# Side-chain changes in a minibinder against the lipoprotein carrier LolA

The starting design is a 77-residue minibinder that sets its first helix against the strands of the outer-membrane lipoprotein carrier protein (LolA) from Pseudomonadota.

Target sequence: MMSFNPLRALALASAFLCVQAPAVAADGVALLKQFVARTHAAKGSFVQSIYRANGGRGEQSSGDFVFERPNRFRWHYREPYPQVLVGDGEKLWSYDPELAQVTVKRMGDALGSTPAAILAGNTDLDATFTLDDGGEANGLTWAVATPKATDSSFARMKLGFDGSRLVGMEIRDNFGQITILKFTAFETNPTIDPAVFTFTPPAGVDVVGDS

Starting binder sequence: SVESAIRHVLIVLLLFGAKGEALAEFEYDENGKLKRVRIKVDNRELLRELEEEVARIKAQFPEEKDVEVEVYHAEDE

Folding the sequences together gives this model.
Amino acid sequence: MMSFNPLRALALASAFLCVQAPAVAADGVALLKQFVARTHAAKGSFVQSIYRANGGRGEQSSGDFVFERPNRFRWHYREPYPQVLVGDGEKLWSYDPELAQVTVKRMGDALGSTPAAILAGNTDLDATFTLDDGGEANGLTWAVATPKATDSSFARMKLGFDGSRLVGMEIRDNFGQITILKFTAFETNPTIDPAVFTFTPPAGVDVVGDS
Amino acid sequence: SVESAIRHVLIVLLLFGAKGEALAEFEYDENGKLKRVRIKVDNRELLRELEEEVARIKAQFPEEKDVEVEVYHAEDE
Repeated sequence: MMSFNPLRALALASAFLCVQAPAVAADGVALLKQFVARTHAAKGSFVQSIYRANGGRGEQSSGDFVFERPNRFRWHYREPYPQVLVGDGEKLWSYDPELAQVTVKRMGDALGSTPAAILAGNTDLDATFTLDDGGEANGLTWAVATPKATDSSFARMKLGFDGSRLVGMEIRDNFGQITILKFTAFETNPTIDPAVFTFTPPAGVDVVGDS
Repeated sequence: SVESAIRHVLIVLLLFGAKGEALAEFEYDENGKLKRVRIKVDNRELLRELEEEVARIKAQFPEEKDVEVEVYHAEDE
């Protein structure tokens, strides 16, 4: 029978204080899981930069986005080349106005293993990713997501948090290229007109795929 | 252009593609005109898909028919 005495109470209180101090403030995995659990929709803007394996800077792009879980998004690249990518919940539409071409394919389960899944995918990240704490760097707390699928489109992804706010993603491929997305605006859980996730090909545009 | 179309495909693959990776190297002449693109992939299904898309892209820009575009599997390098 365990007796209750002041010395045991002090030891438990000390252990409780130690647990509170180090674990919660620096845990990037907890921040990522909270973000995904609490964010069912978002809109904002981004700058995307590509860095080659040899260290040379590649391409920089910018644009805006809207997403809503599950599997609904509009990703609009404005500069330097216009492109629109729309997930309507069933199909991925890719529109290149300079080509006058639309590509369409079924999304299926495949979105769950892509970087877009963090934003618009299934909230059970442990089903598709191995998650690790990425530590603190550049004033941010990082989470690392490694896809469990062996034929994934990327090797690993790092997600940077300023407090509870997602501010960037770093995507590394198996060839050593690094793509960095910096969110220049990020509004969580806005009211969204569902029509933004509907894509209708413009008249006269070549539509390929979905067969 | 051929360049902008290929870059569009690569961005879509990176962020929203289900399987396989692609790495492109763009080669330009002294005037800054695109001369060649080499696209390395690590997935045979992706290889077929990209070969089809590249063929479609080149057909849409006959004025750039001299631009060489090669898609190959990393194991064949």

On that helix, binder V12, L15 and F16 meet a hydrophobic patch that includes target F73, W75 and L85. The following loop lies against target D151, S153 and N174, while the second helix reaches target Q101 and V208.

All structures and effects described here come from computation, with no experimental measurement. Each mutant is built on and compared with the best design so far, called the reference.

## I11R

Binder I11, on the first helix, rests against target Y77. With arginine here, predicted affinity is much higher, and this mutant becomes the reference. R11 keeps the Y77 contact, forms a salt bridge with target E59, and hydrogen-bonds to Q83 and the Y81 backbone. Arginine probably suits the site because its long stem can pack against rings while its tip reaches polar partners.

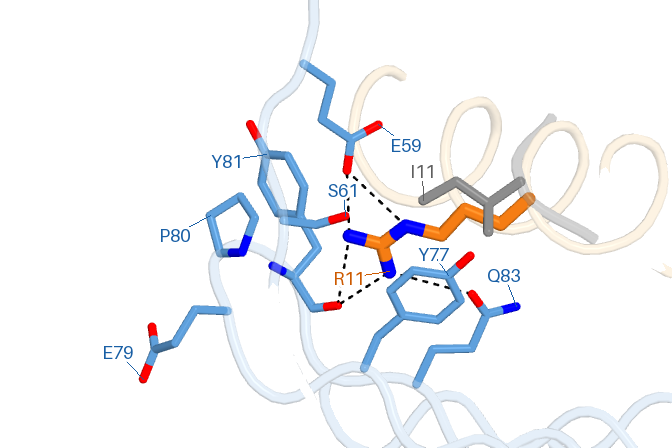
I11R, with the old side chain gray, the new one orange, and target residues including E59, Y77, Y81 and Q83 blue. Only one of the repeated predictions is pictured each time, with dashes for its possible hydrogen bonds; the text goes by what most predictions agree on, which may be fewer bonds.

## E49S

Binder E49 sits on the second helix without a lasting target contact. Serine leaves predicted affinity about the same, so the reference stands. S49 finds no partner either, which likely explains the indifference.

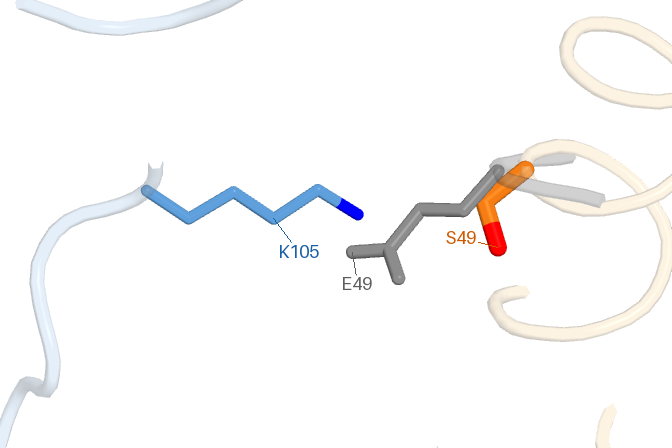
E49S, shown with target K105.

## F16W

At the end of the first helix, binder F16 nestles among target F73, L85, L111 and A116. Predicted affinity is lower with tryptophan, and phenylalanine stays. W16 keeps those neighbors and adds target W75, while binder L14 loses target I171. The larger ring may shift the helix, so an extra contact need not mean a better fit.

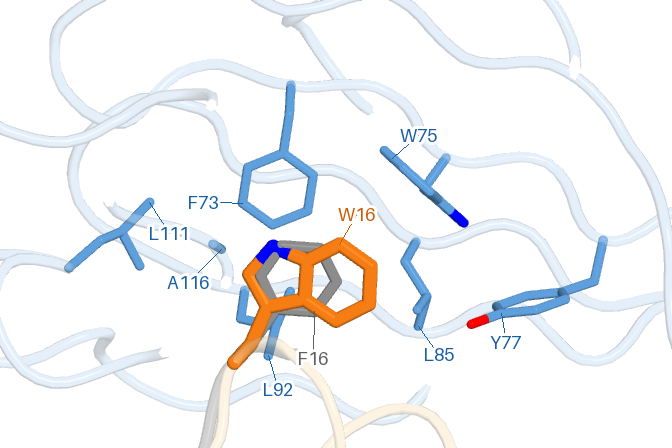
F16W among target F73, W75, L85, L111 and A116.

## R11L/N43R

Binder R11 engages target E59, Y77, Y81 and Q83, whereas binder N43, in a loop, only grazes target D151. Together the changes give much lower predicted affinity, and neither is kept. The mutant has no reliable modelled placement. Losing the polar bonds of R11 is a plausible cause, but N43R could also contribute.

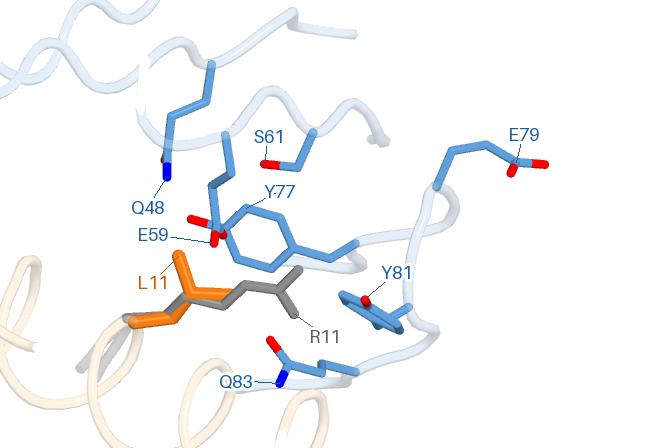
R11L, shown with target E59, Y77, Y81 and Q83.

## A74I

Binder A74, in a loop near the C-terminus, lightly brushes target F175. Predicted affinity is essentially unchanged with isoleucine, and alanine remains. I74 does pack against F175, but this contact seems to add little.

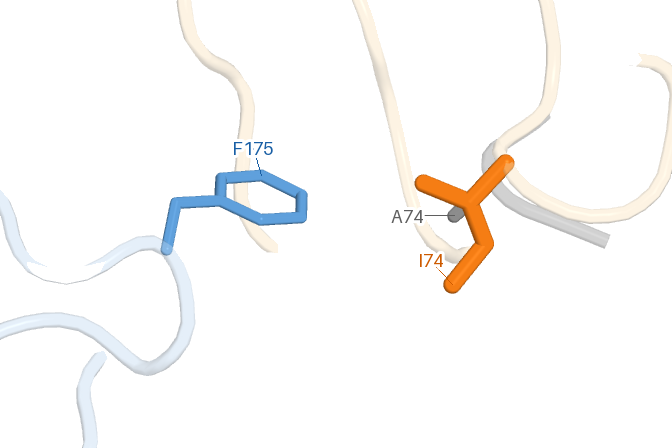
A74I beside target F175.

## E49D

This change shortens binder E49, which has no persistent target partner, while preserving its charge. The mutant matches the reference closely in predicted affinity and is set aside. Like serine, aspartate makes no stable contact, suggesting that the position lies outside the working interface.

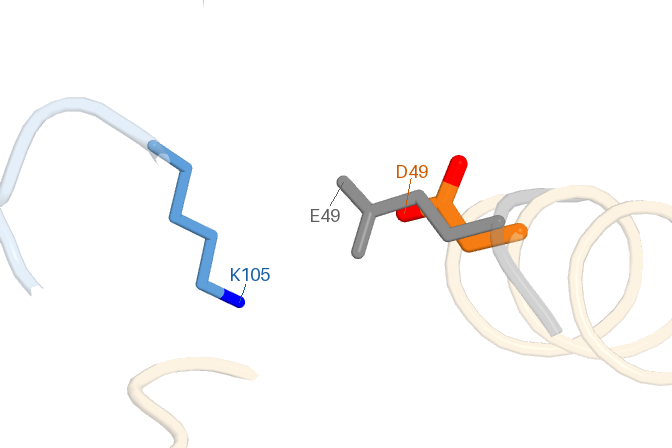
E49D, shown with target K105.

## L14N

Binder L14, on the first helix, lies against target I171 and T179. Asparagine makes predicted affinity much lower, so leucine is retained. No dependable bound arrangement emerges from which to read contacts. A likely explanation is that burying an amide on this largely nonpolar surface costs hydration without supplying good hydrogen bonds.

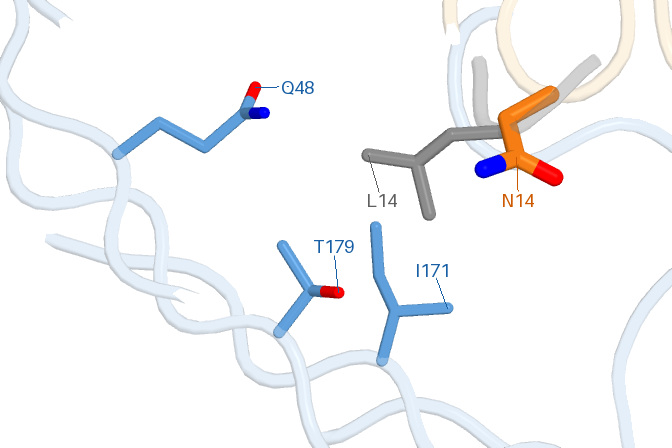
L14N laid onto the reference pose, with target Q48, I171 and T179.

## E3L

Near the start of the first helix, binder E3 makes only glancing contact with target Y81. The leucine mutant has lower predicted affinity and is dropped. L3 has no consistent partner, and binder H8 loses its hydrogen bond to the target Y81 backbone. The effect may be indirect, since glutamate often stabilizes a helix's first turn.

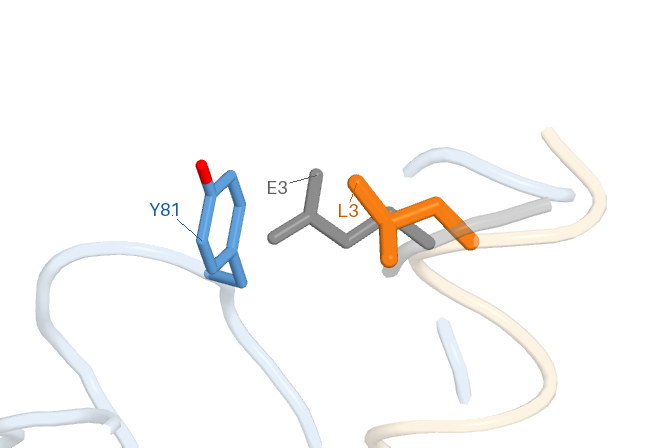
E3L, shown with target Y81.

## L15H/E49S

Binder L15 packs against target W75, and its backbone hydrogen-bonds to T114 and A116; binder E49 has no regular partner. For the pair, predicted affinity is lower, and the reference holds. H15 hydrogen-bonds to target W75 and Y77, but the A116 bond disappears and binder V12 loses target L85. Because E49S alone is neutral, histidine is the likely cause, perhaps being too polar for this patch.

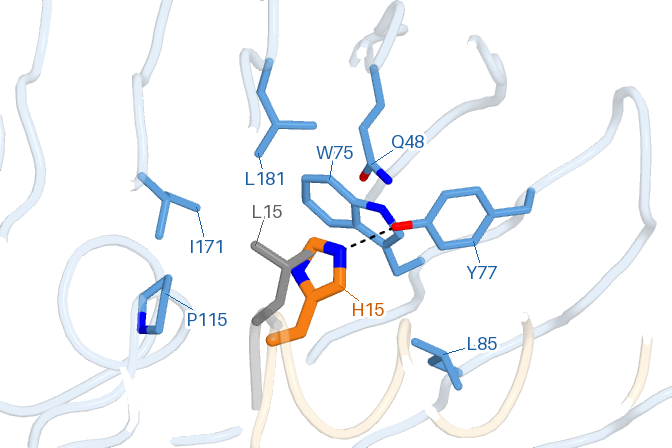
L15H among target W75, Y77, L85 and P115.

## H8R

Binder H8, on the first helix, touches target Y81, Q83 and D96, with hydrogen bonds that include D96 and the Y81 and P82 backbones. Predicted affinity is higher with arginine, which joins I11R in the reference. R8 forms a salt bridge with target D96 and lies against Y81 and E98. Meanwhile, binder R11 loses its salt bridge to target E59 and gains hydrogen bonds to S61 and Q48. A full positive charge probably suits the acidic D96 and E98 better than a mostly neutral histidine does.

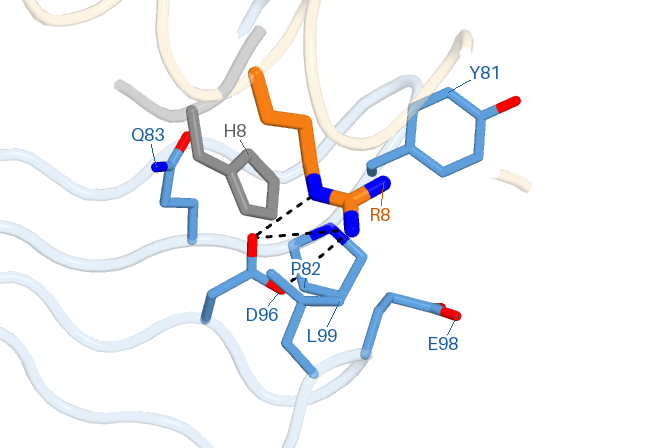
H8R, shown with target Y81, Q83, D96 and E98.

## F16A/K40Y

Binder F16 now contacts target F73, W75, L85 and A116, while binder K40, on the second strand, leans on target F175. Predicted affinity comes out much lower, and both changes are discarded. A16 reaches only target L92, Y40 scarcely meets F175, and binder R11 loses its bonds to target Q48 and S61. Emptying the hydrophobic pocket is a plausible cause, although neither change is tested alone.

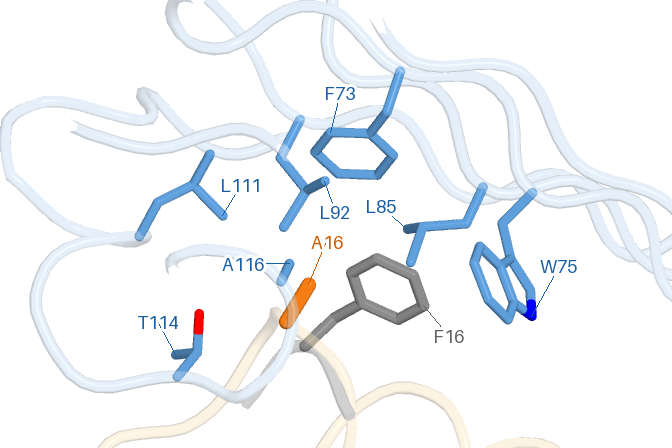
F16A among target F73, W75, L85, L92 and A116.

## L13H/Q60K

Binder L13, on the first helix, has no sustained target contact. Binder Q60, on the second, touches target L99 and hydrogen-bonds to its backbone. This mutant has higher predicted affinity, and both changes enter the reference. K60 preserves the L99 contacts and adds a salt bridge to target D206, while H13 just skims target S153. The new charge pair is an appealing explanation, but the two contributions cannot be separated.

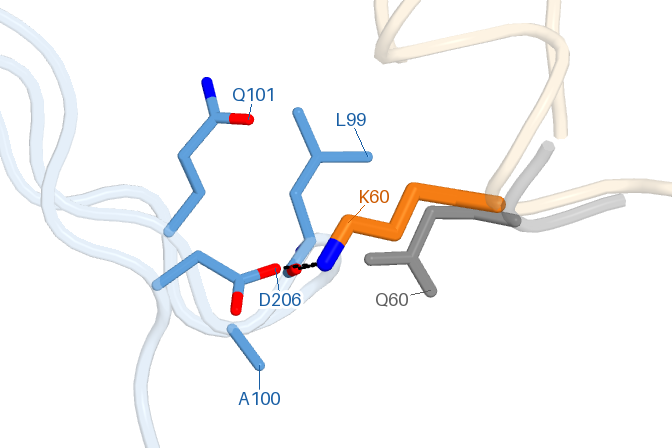
Q60K, shown with target L99, A100, Q101 and D206.

## L14I/E21S

In this reference, binder L14 touches target I50. Binder E21, in the loop after the first helix, hydrogen-bonds to target N174 and sits near the like-charged D173. Predicted affinity hardly moves, so neither change is adopted. I14 contacts target I50 and T179, and S21 keeps the N174 bonds without the charge repulsion. Binder A18 and A22, however, lose contacts with target A110 and Q177, respectively, so gains and losses may cancel.

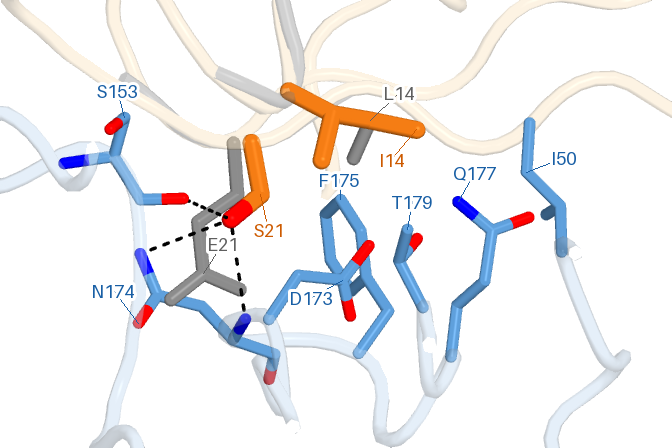
L14I/E21S, shown with target I50, S153, D173, N174 and T179.

## A18T

Binder A18, in the same loop, rests on target A110. With threonine, predicted affinity is about level, and the reference keeps alanine. T18 touches the same residue, suggesting that there is room for a slightly larger side chain but little to gain.

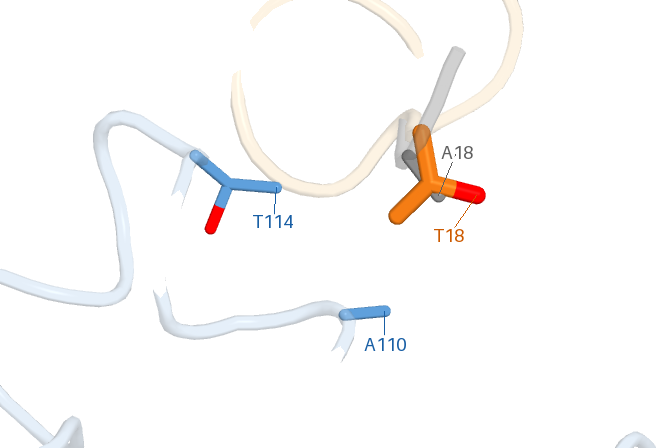
A18T beside target A110 and T114.

## E25D

Binder E25, on the first strand, has no steady partner on the target. Shortening it to aspartate yields similar predicted affinity, and the change is not carried forward. D25 forms a salt bridge with target R52, so the contacts alone do not explain the flat result.

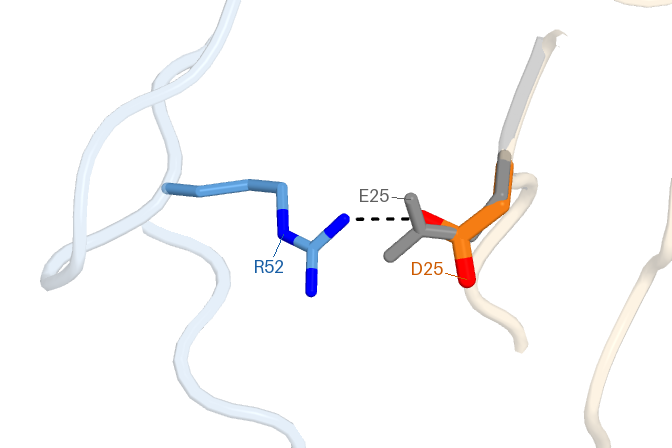
E25D, shown with target R52.

## The final design and what the target favors

The best design is H8R/I11R/L13H/Q60K, with much higher predicted affinity than the start and a confidently modelled interface.

Final binder sequence: SVESAIRRVLRVHLLFGAKGEALAEFEYDENGKLKRVRIKVDNRELLRELEEEVARIKAKFPEEKDVEVEVYHAEDE

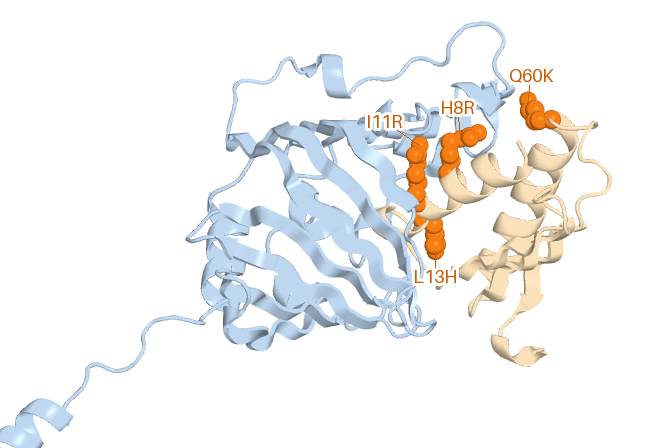
The final complex, with the target pale blue, the binder pale orange, and side chains that differ from the start as orange spheres.

The predictions favor a first helix with two kinds of surface. Binder positions 8 and 11 do best with arginine, one pairing with target D96 and the other lying along Y77 while hydrogen-bonding to S61, Q83 and the Y81 backbone. Further along, the preference is hydrophobic: an aliphatic residue at binder position 14, leucine at 15 against target W75, and phenylalanine at 16 near target F73 and L85. Lysine at binder position 60, beside target D206, is favored in combination with histidine at 13.

The predictions argue against polar replacements at binder positions 14 and 15, tryptophan at 16 and leucine at 3. Leucine at 11 and alanine at 16 also look risky, though each appears only in a double mutant. The changes tried at 18, 25, 49 and 74 make little difference, even where they add a contact. Above all, the models favor a snug nonpolar fit in the target's hydrophobic patch, flanked by long, positively charged side chains that reach its acidic and polar groups.